# Shaping an antibody interface against a DUF6948 domain

The surface this antibody covers is made of β-strands and neighbouring loops, with the end of a helix at one edge. It belongs to a DUF6948 domain-containing protein from Xanthomonadales and mixes nonpolar patches, charged side chains and exposed backbone. All structures and changes in binding described here are predictions, not measurements.

Target sequence: MTAKKTASRPVIVCTEHRGVFFGYADDTSGNTIKLERARMAIRFGTTRGLVELAETGPTSSSKVSARADVDIRKVTAVFEVTPAAVEKWENA

Starting antibody Fv: VH: DVQLQESGPSLVKPSQTLSLTCSVTGDSLRDGEYSWIRKFPGNRLEYMGFVVYEEMISYNPSLKSRISITRDTSKNQYYLDLNSVTTEDTATYYCANNHTGYWGQGTLVTVSA VL: DIVLTQSPATLSVTPGNSVSLSCRASQSVGRDLHWYQQKSHESPRLLIKYASELVSGIPSRFSGSGSGTDFTLSINSVETEDFGMYFCQQDFDAPLTFGGGTKLEIK

Modelled complex:
């Protein structure tokens, strides 16, 4: 009856329309992902693009959105996010 | 450098829809995060919602059944519609750019019979 | 919703003296706490972002400190143009919220 709440894990989710979202998800297996406290990359601010956002996170040149809970549709990719990148995303 | 200007009616009757426009200059709506905020009599501020590009719109849950934020990037404008207003919706309404922290001048909207 | 509680509600001060304004969050917001000033008949102006980062163009007599749940805005040697309302605002989690404000007024 009581569902086991697994800890949501940090991910970057990409969409068909080139949206890039950082947030927390407990299920990434579908074409729609519920992403908690999501932040969208408005401007990457990186020299290596999306990979850098996952590996080391946004920079002082990046622009990210305020947090919101969203259902992300038309997912094209999910990236694991390093602990160092998570800290940068949370402090952006 | 970014400038915002609210426009719309100053008086709305109860049960009608409050509709406001924010005109943005000095930045493209496609490149920013833009919001609506209101200030009630007594100095209470309420964040109503924001929009980022075409894919992310967030509403304050307290308004979710009544609020709509839309945009027209060709005019570089975004809009607030608040349905079924009551006198409790009387407030000064502001649009703002979240990354610069700049707000428009604000427009007082009175909801009165 | 994250509630921000500002104290005191009103602070009377003689120009030249220093003051501190408090903002407390109902849960941790990390450093995602920002301060605005609003003078009569003006729109709010961002003073401090991320708890302690002074915004370009804001006088150095303004400073911010704190993290987590307890935050302070300090004004060293208050000037007459500083009187007005001060609001804290968090963007750690939706919905974004403001504190109830502190009115800074001349003694």
């Amino acid at each position: 009856m009581t569902a086991k709440k697994t800890a949501s894990r940090p991910v970057i989710v990409c969409t068909e329309h080139r949206g890039v979202f950082f947030g927390y998800a407990d299920d990434t297996s579908g074409n729609t992902i519920k992403l908690e406290r999501a932040r969208m990359a408005i401007r990457f601010g990186t020299t290596r693009g999306l990979v850098e956002l996952a590996e080391t996170g946004p920079t002082s040149s990046s622009k990210v959105s305020a947090r919101a809970d969203v259902d992300i549709r038309k997912v094209t990719a999910v990236f694991e996010v390093t602990p160092a990148a998570v800290e940068k995303w949370e402090n952006a | 450098d970014v400038q915002l200007q609210e426009s719309g009616p100053s008086l709305v009757k109860p049960s009608q829809t409050l509709s406001l426009t924010c005109s943005v200059t000095g930045d493209s709506l496609r490149d920013g995060e833009y919001s609506w905020i209101r200030k009630f009599p007594g100095n209470r501020l309420e964040y109503m919602g924001f929009v980022v590009y075409e894919e992310m719109i967030s509403y304050n849950p307290s308004l979710k059944s009544r609020i709509s934020i839309t945009r027209d990037t060709s005019k570089n404008q975004y809009y607030l519609d608040l349905n079924s207003v009551t006198t409790e919706d009387t407030a000064t309404y502001y649009c703002a750019n979240n990354h610069t922290g700049y707000w428009g001048q604000g427009t007082l909207v009175t909801v009165s019979a | 919703d994250i509630v921000l509680t500002q104290s005191p509600a009103t602070l009377s001060v003689t120009p030249g003296n220093s003051v501190s304004l408090s903002c407390r969050a109902s849960q941790s917001v990390g450093r995602d706490l920002h301060w605005y000033q609003q003078k009569s008949h003006e729109s709010p102006r961002l003073l401090i972002k991320y708890a302690s980062e002074l915004v370009s163009g804001i006088p150095s007599r303004f400073s911010g400190s704190g993290s987590g749940t307890d935050f302070t805005l300090s004004i060293n040697s208050v000037e007459t143009e500083d009187f007005g309302m001060y609001f804290c605002q968090q963007d750690f989690d939706a919905p974004l919220t403001f504190g109830g404000g502190t009115k800074l007024e001349i003694k």

Binder residues are marked HC (heavy chain) or LC (light chain), and unmarked residues belong to the target. Numbering is sequential along each chain rather than following an antibody scheme. Each trial is compared with the baseline, the best design up to that point.

## Trial 1: HC Val52Met

HC Val52Met is predicted to destabilize the complex. The valine, in CDR-H2, rests against Ile42, whereas the variant cannot be placed reliably on the target. Methionine is also nonpolar, so its greater length or flexibility may be the difficulty. The baseline keeps valine.

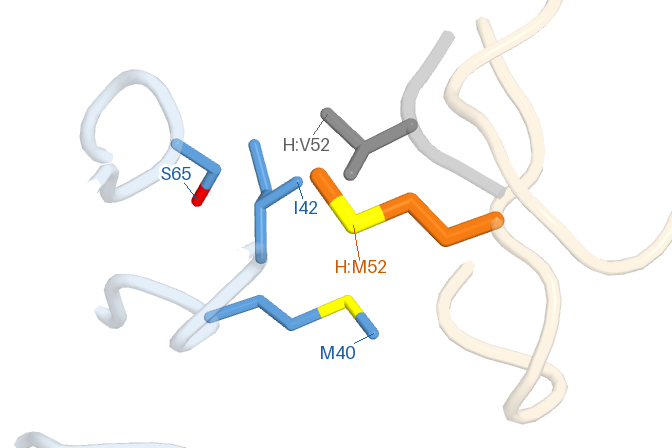
HC Val52Met near Met40, Ile42 and Ser65, with the old side chain gray, the new one orange and target residues blue. In every panel, a dashed line is a polar contact in that particular model; the text goes by what most predictions agree on, which may be fewer bonds.

## Trial 2: HC Ser58Gly

With HC Ser58Gly, the prediction is a less stable complex. This CDR-H2 serine only grazes Ala68, which does little to explain the result, and the variant's position is uncertain. Glycine may loosen the local backbone. Serine stays.

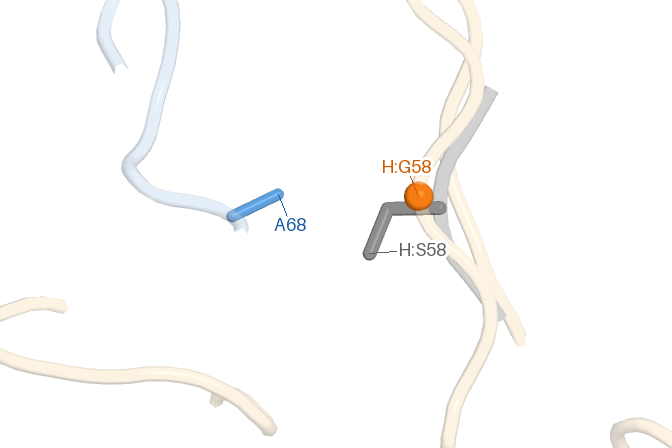
HC Ser58Gly beside Ala68.

## Trial 3: HC Glu55His

HC Glu55His is expected to destabilize the complex. The CDR-H2 glutamate hydrogen-bonds to Thr15 and lies against Phe21. No dependable arrangement emerges for histidine, whose ring may be unable to reproduce the reach and bonding geometry of the carboxylate. Glutamate is retained.

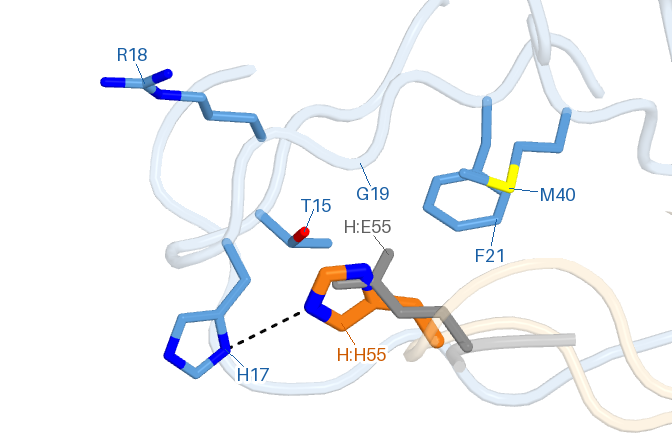
HC Glu55His with Thr15, His17, Gly19 and Phe21.

## Trial 4: HC His99Trp

Predicted stability falls with HC His99Trp. In CDR-H3, histidine lies against Lys63. Tryptophan's larger ring system might crowd this site, although the variant's placement is too uncertain to show a clash. The replacement is dropped.

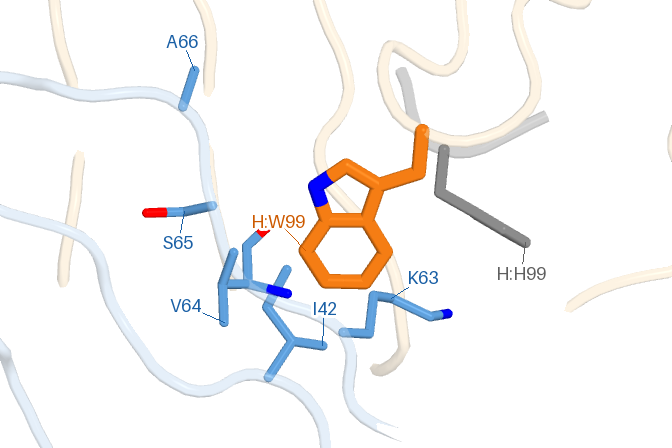
HC His99Trp, overlaid on the baseline pose, near Lys63, Val64 and Ser65.

## Trial 5: HC Glu33Ile and HC Phe50Met

Together, HC Glu33Ile and HC Phe50Met are predicted to destabilize the complex. The CDR-H1 glutamate contacts Ser65 and Ala66 and hydrogen-bonds to the Ala66 backbone, while the CDR-H2 phenylalanine also meets Ala66. An isoleucine side chain cannot make that bond, but the variant's binding mode is unresolved and either replacement could be responsible. Neither is kept.

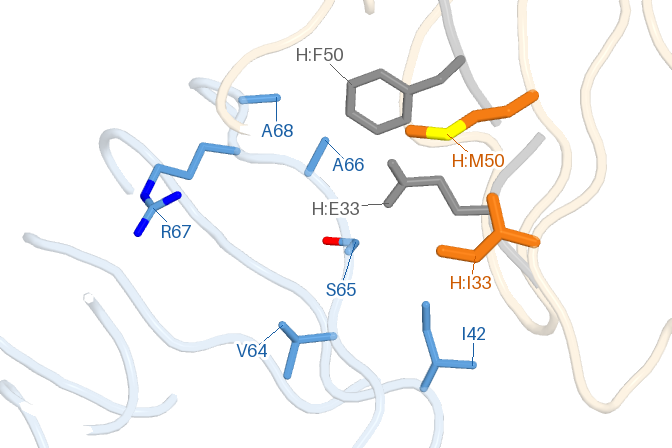
HC Glu33Ile and HC Phe50Met around Ser65, Ala66 and Arg67.

## Trial 6: HC Val52Lys and LC Asp91Gln

The pair HC Val52Lys and LC Asp91Gln also destabilizes the modelled complex. Lysine puts a long, charged side chain where valine meets nonpolar Ile42, and glutamine replaces a CDR-L3 aspartate that only brushes Arg67. A poor fit for lysine would agree with trial 1, but the pose is uncertain and the effects cannot be separated. The baseline is unchanged.

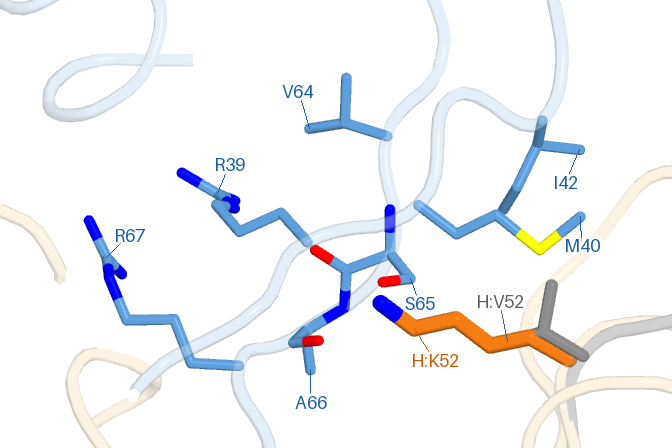
HC Val52Lys, overlaid on the baseline pose, near Met40, Ile42 and Ser65.

## Trial 7: LC Asp93Ile

LC Asp93Ile is predicted to stabilize the complex greatly. The CDR-L3 aspartate sits close to Asp69, another negative charge. Isoleucine removes that pairing and settles against Arg37 and Arg67, whose long side chains offer some nonpolar surface.

The heavy chain gains contacts too: HC Val52 with Met40, HC Glu55 with His17, and HC Met56 with Phe21. Relief of repulsion plausibly lets the whole Fv seat better. This design becomes the baseline.

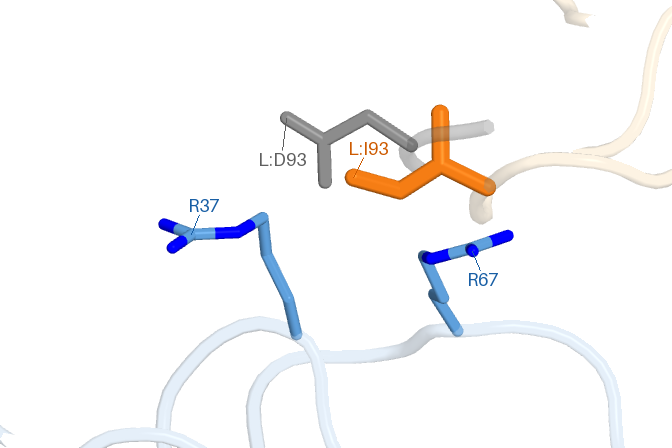
LC Asp93Ile beside Arg37 and Arg67.

## Trial 8: LC Phe92Val

LC Phe92Val is predicted to destabilize the complex. This CDR-L3 phenylalanine lies along Arg67 while its backbone hydrogen-bonds to that residue. Valine preserves some bonding but loses the packing and the backbone-to-backbone link. A short, branched side chain appears to support this arrangement poorly, and phenylalanine stays.

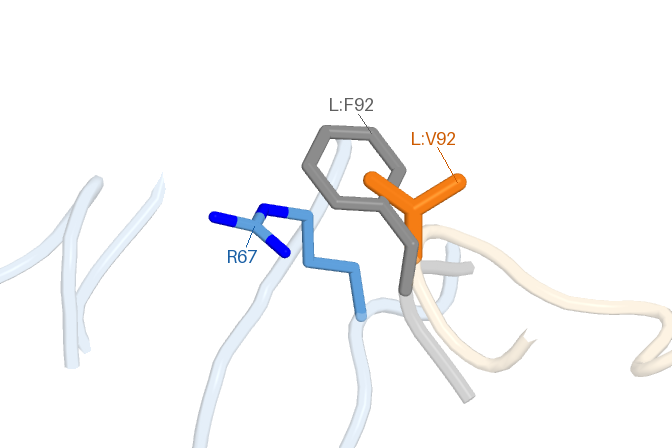
LC Phe92Val beside Arg67.

## Trial 9: HC Glu33Gln

Replacing glutamate with its amide, HC Glu33Gln, stabilizes the predicted complex. Both residues contact Ser65 and hydrogen-bond to the Ala66 backbone, so the contacts alone do not explain the gain. A neutral amide may cost less to remove from water than a carboxylate while serving the same purpose. Glutamine joins the baseline.

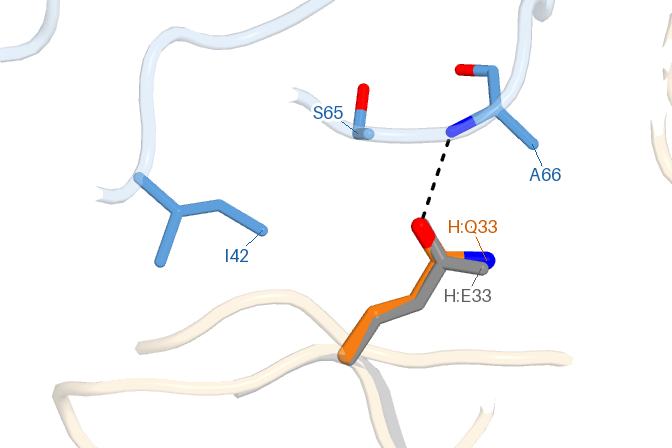
HC Glu33Gln with Ile42, Ser65 and Ala66.

## Trial 10: HC Asp31Asn and LC Asp91Leu

HC Asp31Asn combined with LC Asp91Leu is predicted to stabilize the complex. In CDR-H1, asparagine keeps the hydrogen bond from its backbone to Lys63. Leucine, like the aspartate in this baseline, only skims Ala66. Packing on Ala66 passes from HC Phe50 to LC Leu96.

Removing carboxylates that lack salt bridges to the target may help, though neither replacement can be credited alone. Both are carried forward.

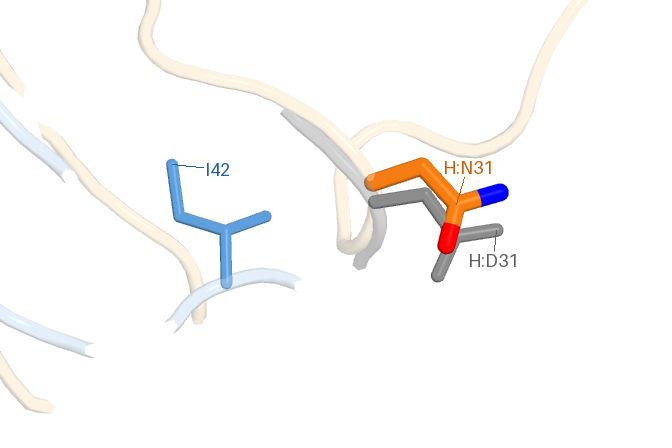
HC Asp31Asn near Ile42.

## Trial 11: HC Tyr53Arg and LC Ile93Pro

The expected effect of HC Tyr53Arg with LC Ile93Pro is to destabilize the complex. In CDR-H2, arginine keeps tyrosine's contact with Met40 and adds a hydrogen bond to the Ile42 backbone. Proline, however, has no lasting hold on the target. LC Phe92 loses its backbone bonds to Arg67, and HC Met56 leaves Met40.

New light-chain contacts with Arg39, Arg67 and Ala68 evidently do not compensate. Proline may distort CDR-L3, but its effect is not isolated. Both replacements are discarded.

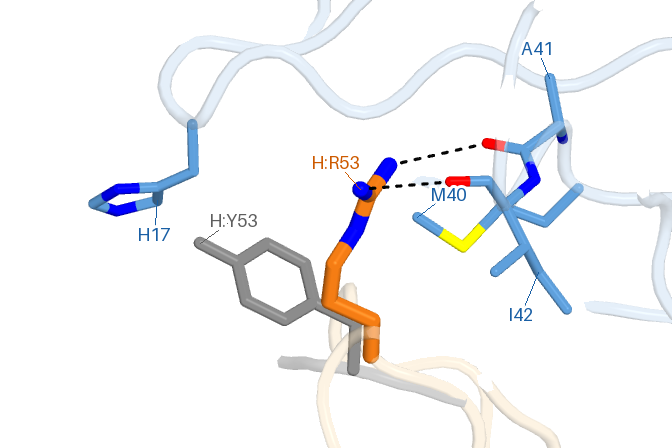
HC Tyr53Arg near His17, Met40 and Ile42.

## Trial 12: LC Phe92Tyr

LC Phe92Tyr leaves the predicted stability essentially unchanged. Tyrosine preserves both the packing and the backbone bonds with Arg67, while HC Tyr53 loses touch with Met40. Set beside valine in trial 8, this suggests that the ring is useful and the extra hydroxyl adds little. The baseline keeps phenylalanine.

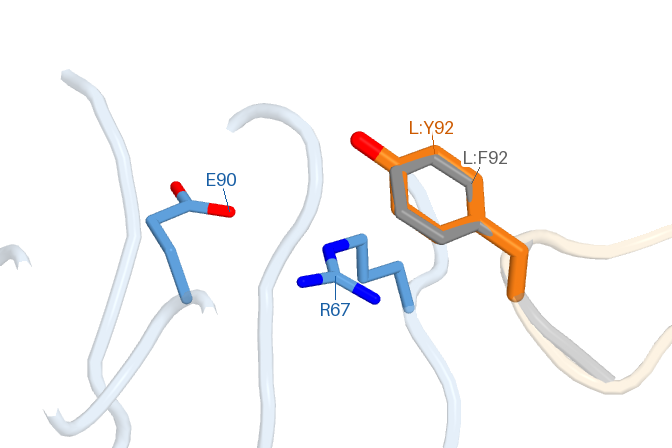
LC Phe92Tyr with Arg67 and Glu90.

## Trial 13: LC Leu96Ile

LC Leu96Ile is predicted to destabilize the complex. The CDR-L3 leucine rests on Ala66, but isoleucine makes no persistent target contact. The two are isomers, so shape is the likely cause: branching nearer the backbone may keep isoleucine from meeting the small alanine side chain. Leucine remains.

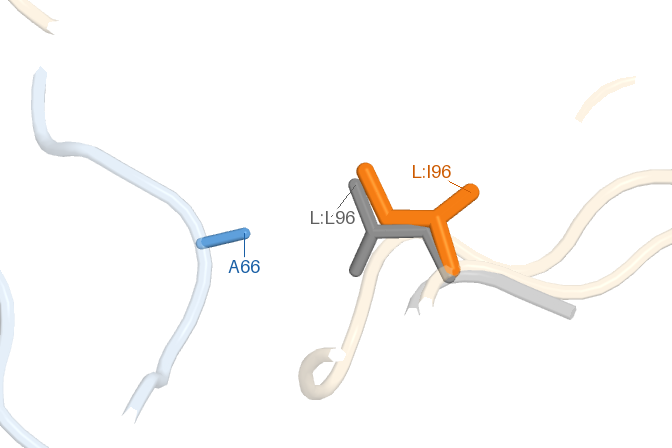
LC Leu96Ile beside Ala66.

## Trial 14: LC Ile93Thr

With LC Ile93Thr, the modelled complex is about as stable as before. Threonine trades packing on Arg67 for a hydrogen bond to its backbone, and the contact between HC Tyr53 and Met40 lapses. Since a polar residue serves comparably, the gain in trial 7 probably owes more to removing the charge than to adding hydrophobic surface. Isoleucine is retained.

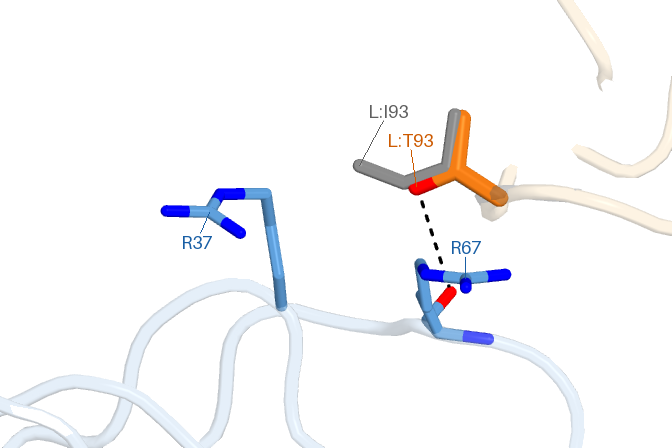
LC Ile93Thr with Arg37 and Arg67.

## Trial 15: HC Glu55Ser and LC Phe92Gln

HC Glu55Ser and LC Phe92Gln jointly destabilize the predicted complex. In this baseline, glutamate hydrogen-bonds to Thr15 and the Gly19 backbone and contacts His17. The shorter serine gives these up and merely grazes Phe21. Glutamine keeps the backbone bonds to Arg67 but exchanges ring packing for a side-chain hydrogen bond.

Losing glutamate is a plausible cause, consistent with trial 3, though glutamine may contribute. Neither replacement is adopted.

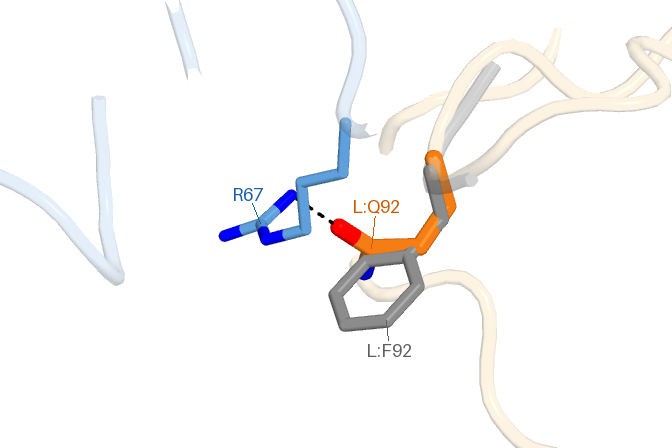
LC Phe92Gln beside Arg67.

## Trial 16: HC Tyr53Ser and LC Asp32Tyr

HC Tyr53Ser together with LC Asp32Tyr is predicted to stabilize the complex. Serine still contacts Met40. In CDR-L1, aspartate's salt bridge to Arg67 disappears, but tyrosine packs against Arg39 and Ala92 and hydrogen-bonds to Arg39 and the backbone of Glu90, Asn91 and Ala92.

LC Arg31 also gains a bond to the Asn91 backbone, and HC Val52 meets Ser65, while HC Met56 leaves Val70. Wider engagement of the target's C-terminus may outweigh the lost salt bridge, although the two replacements are not separated. Both enter the baseline.

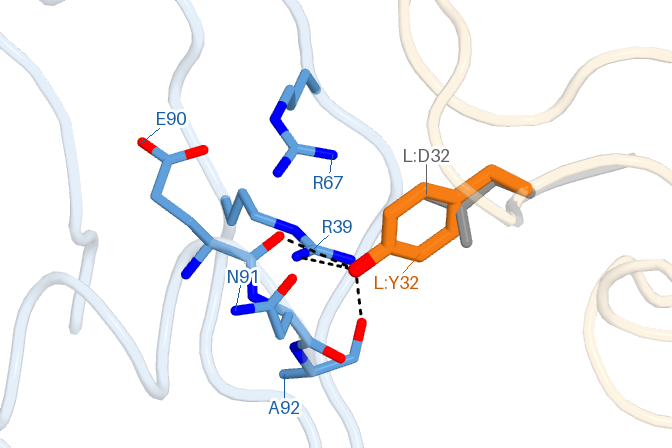
LC Asp32Tyr with Arg39, Arg67, Glu90, Asn91 and Ala92.

## The resulting design

The design from trial 16 is the best overall. It carries HC Asp31Asn, HC Glu33Gln, HC Tyr53Ser, LC Asp32Tyr, LC Asp91Leu and LC Asp93Ile. Its complex is predicted to be far more stable than the starting one, and its interface is modelled with confidence.

Final Fv: VH: DVQLQESGPSLVKPSQTLSLTCSVTGDSLRNGQYSWIRKFPGNRLEYMGFVVSEEMISYNPSLKSRISITRDTSKNQYYLDLNSVTTEDTATYYCANNHTGYWGQGTLVTVSA VL: DIVLTQSPATLSVTPGNSVSLSCRASQSVGRYLHWYQQKSHESPRLLIKYASELVSGIPSRFSGSGSGTDFTLSINSVETEDFGMYFCQQLFIAPLTFGGGTKLEIK

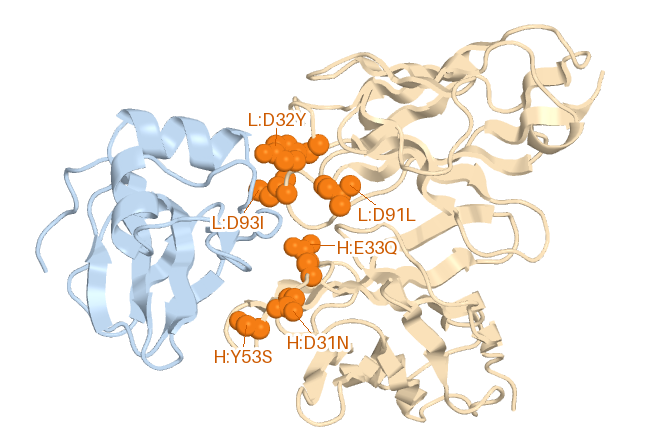
The final complex, with the target pale blue, the binder pale orange and side chains that differ from the start shown as orange spheres.

## What this target wants from a binder

Along the stretch from Lys63 to Arg67, the predictions favor backbone hydrogen bonds supported by well-fitted side chains. HC His99 meets Lys63 and the Val64 backbone, while HC Gln33 and LC Leu96 engage Ala66. At Arg67, the backbones of LC Phe92 and LC Ala94 pair with the target's. This arrangement suits an aromatic ring at LC 92 and uncharged isoleucine or threonine at LC 93.

On the patch formed by Phe21, Met40 and Ile42, the favored design uses compact HC Val52 and nonpolar HC Met56, with HC Glu55 bonding to nearby Thr15. Toward Arg39 and the C-terminus, it uses LC Tyr32 for both packing and hydrogen bonding, a choice tested only alongside HC Ser53.

Above all, the predictions argue against a negative charge at LC 93, beside Asp69. They also disfavor long side chains at HC 52, tryptophan at HC 99, glycine at HC 58, valine at LC 92 and isoleucine at LC 96. Despite the target's lysine and arginines, the favored design sheds several acidic residues, yet it keeps HC Glu55, whose carboxylate has a suitable hydrogen-bonding partner.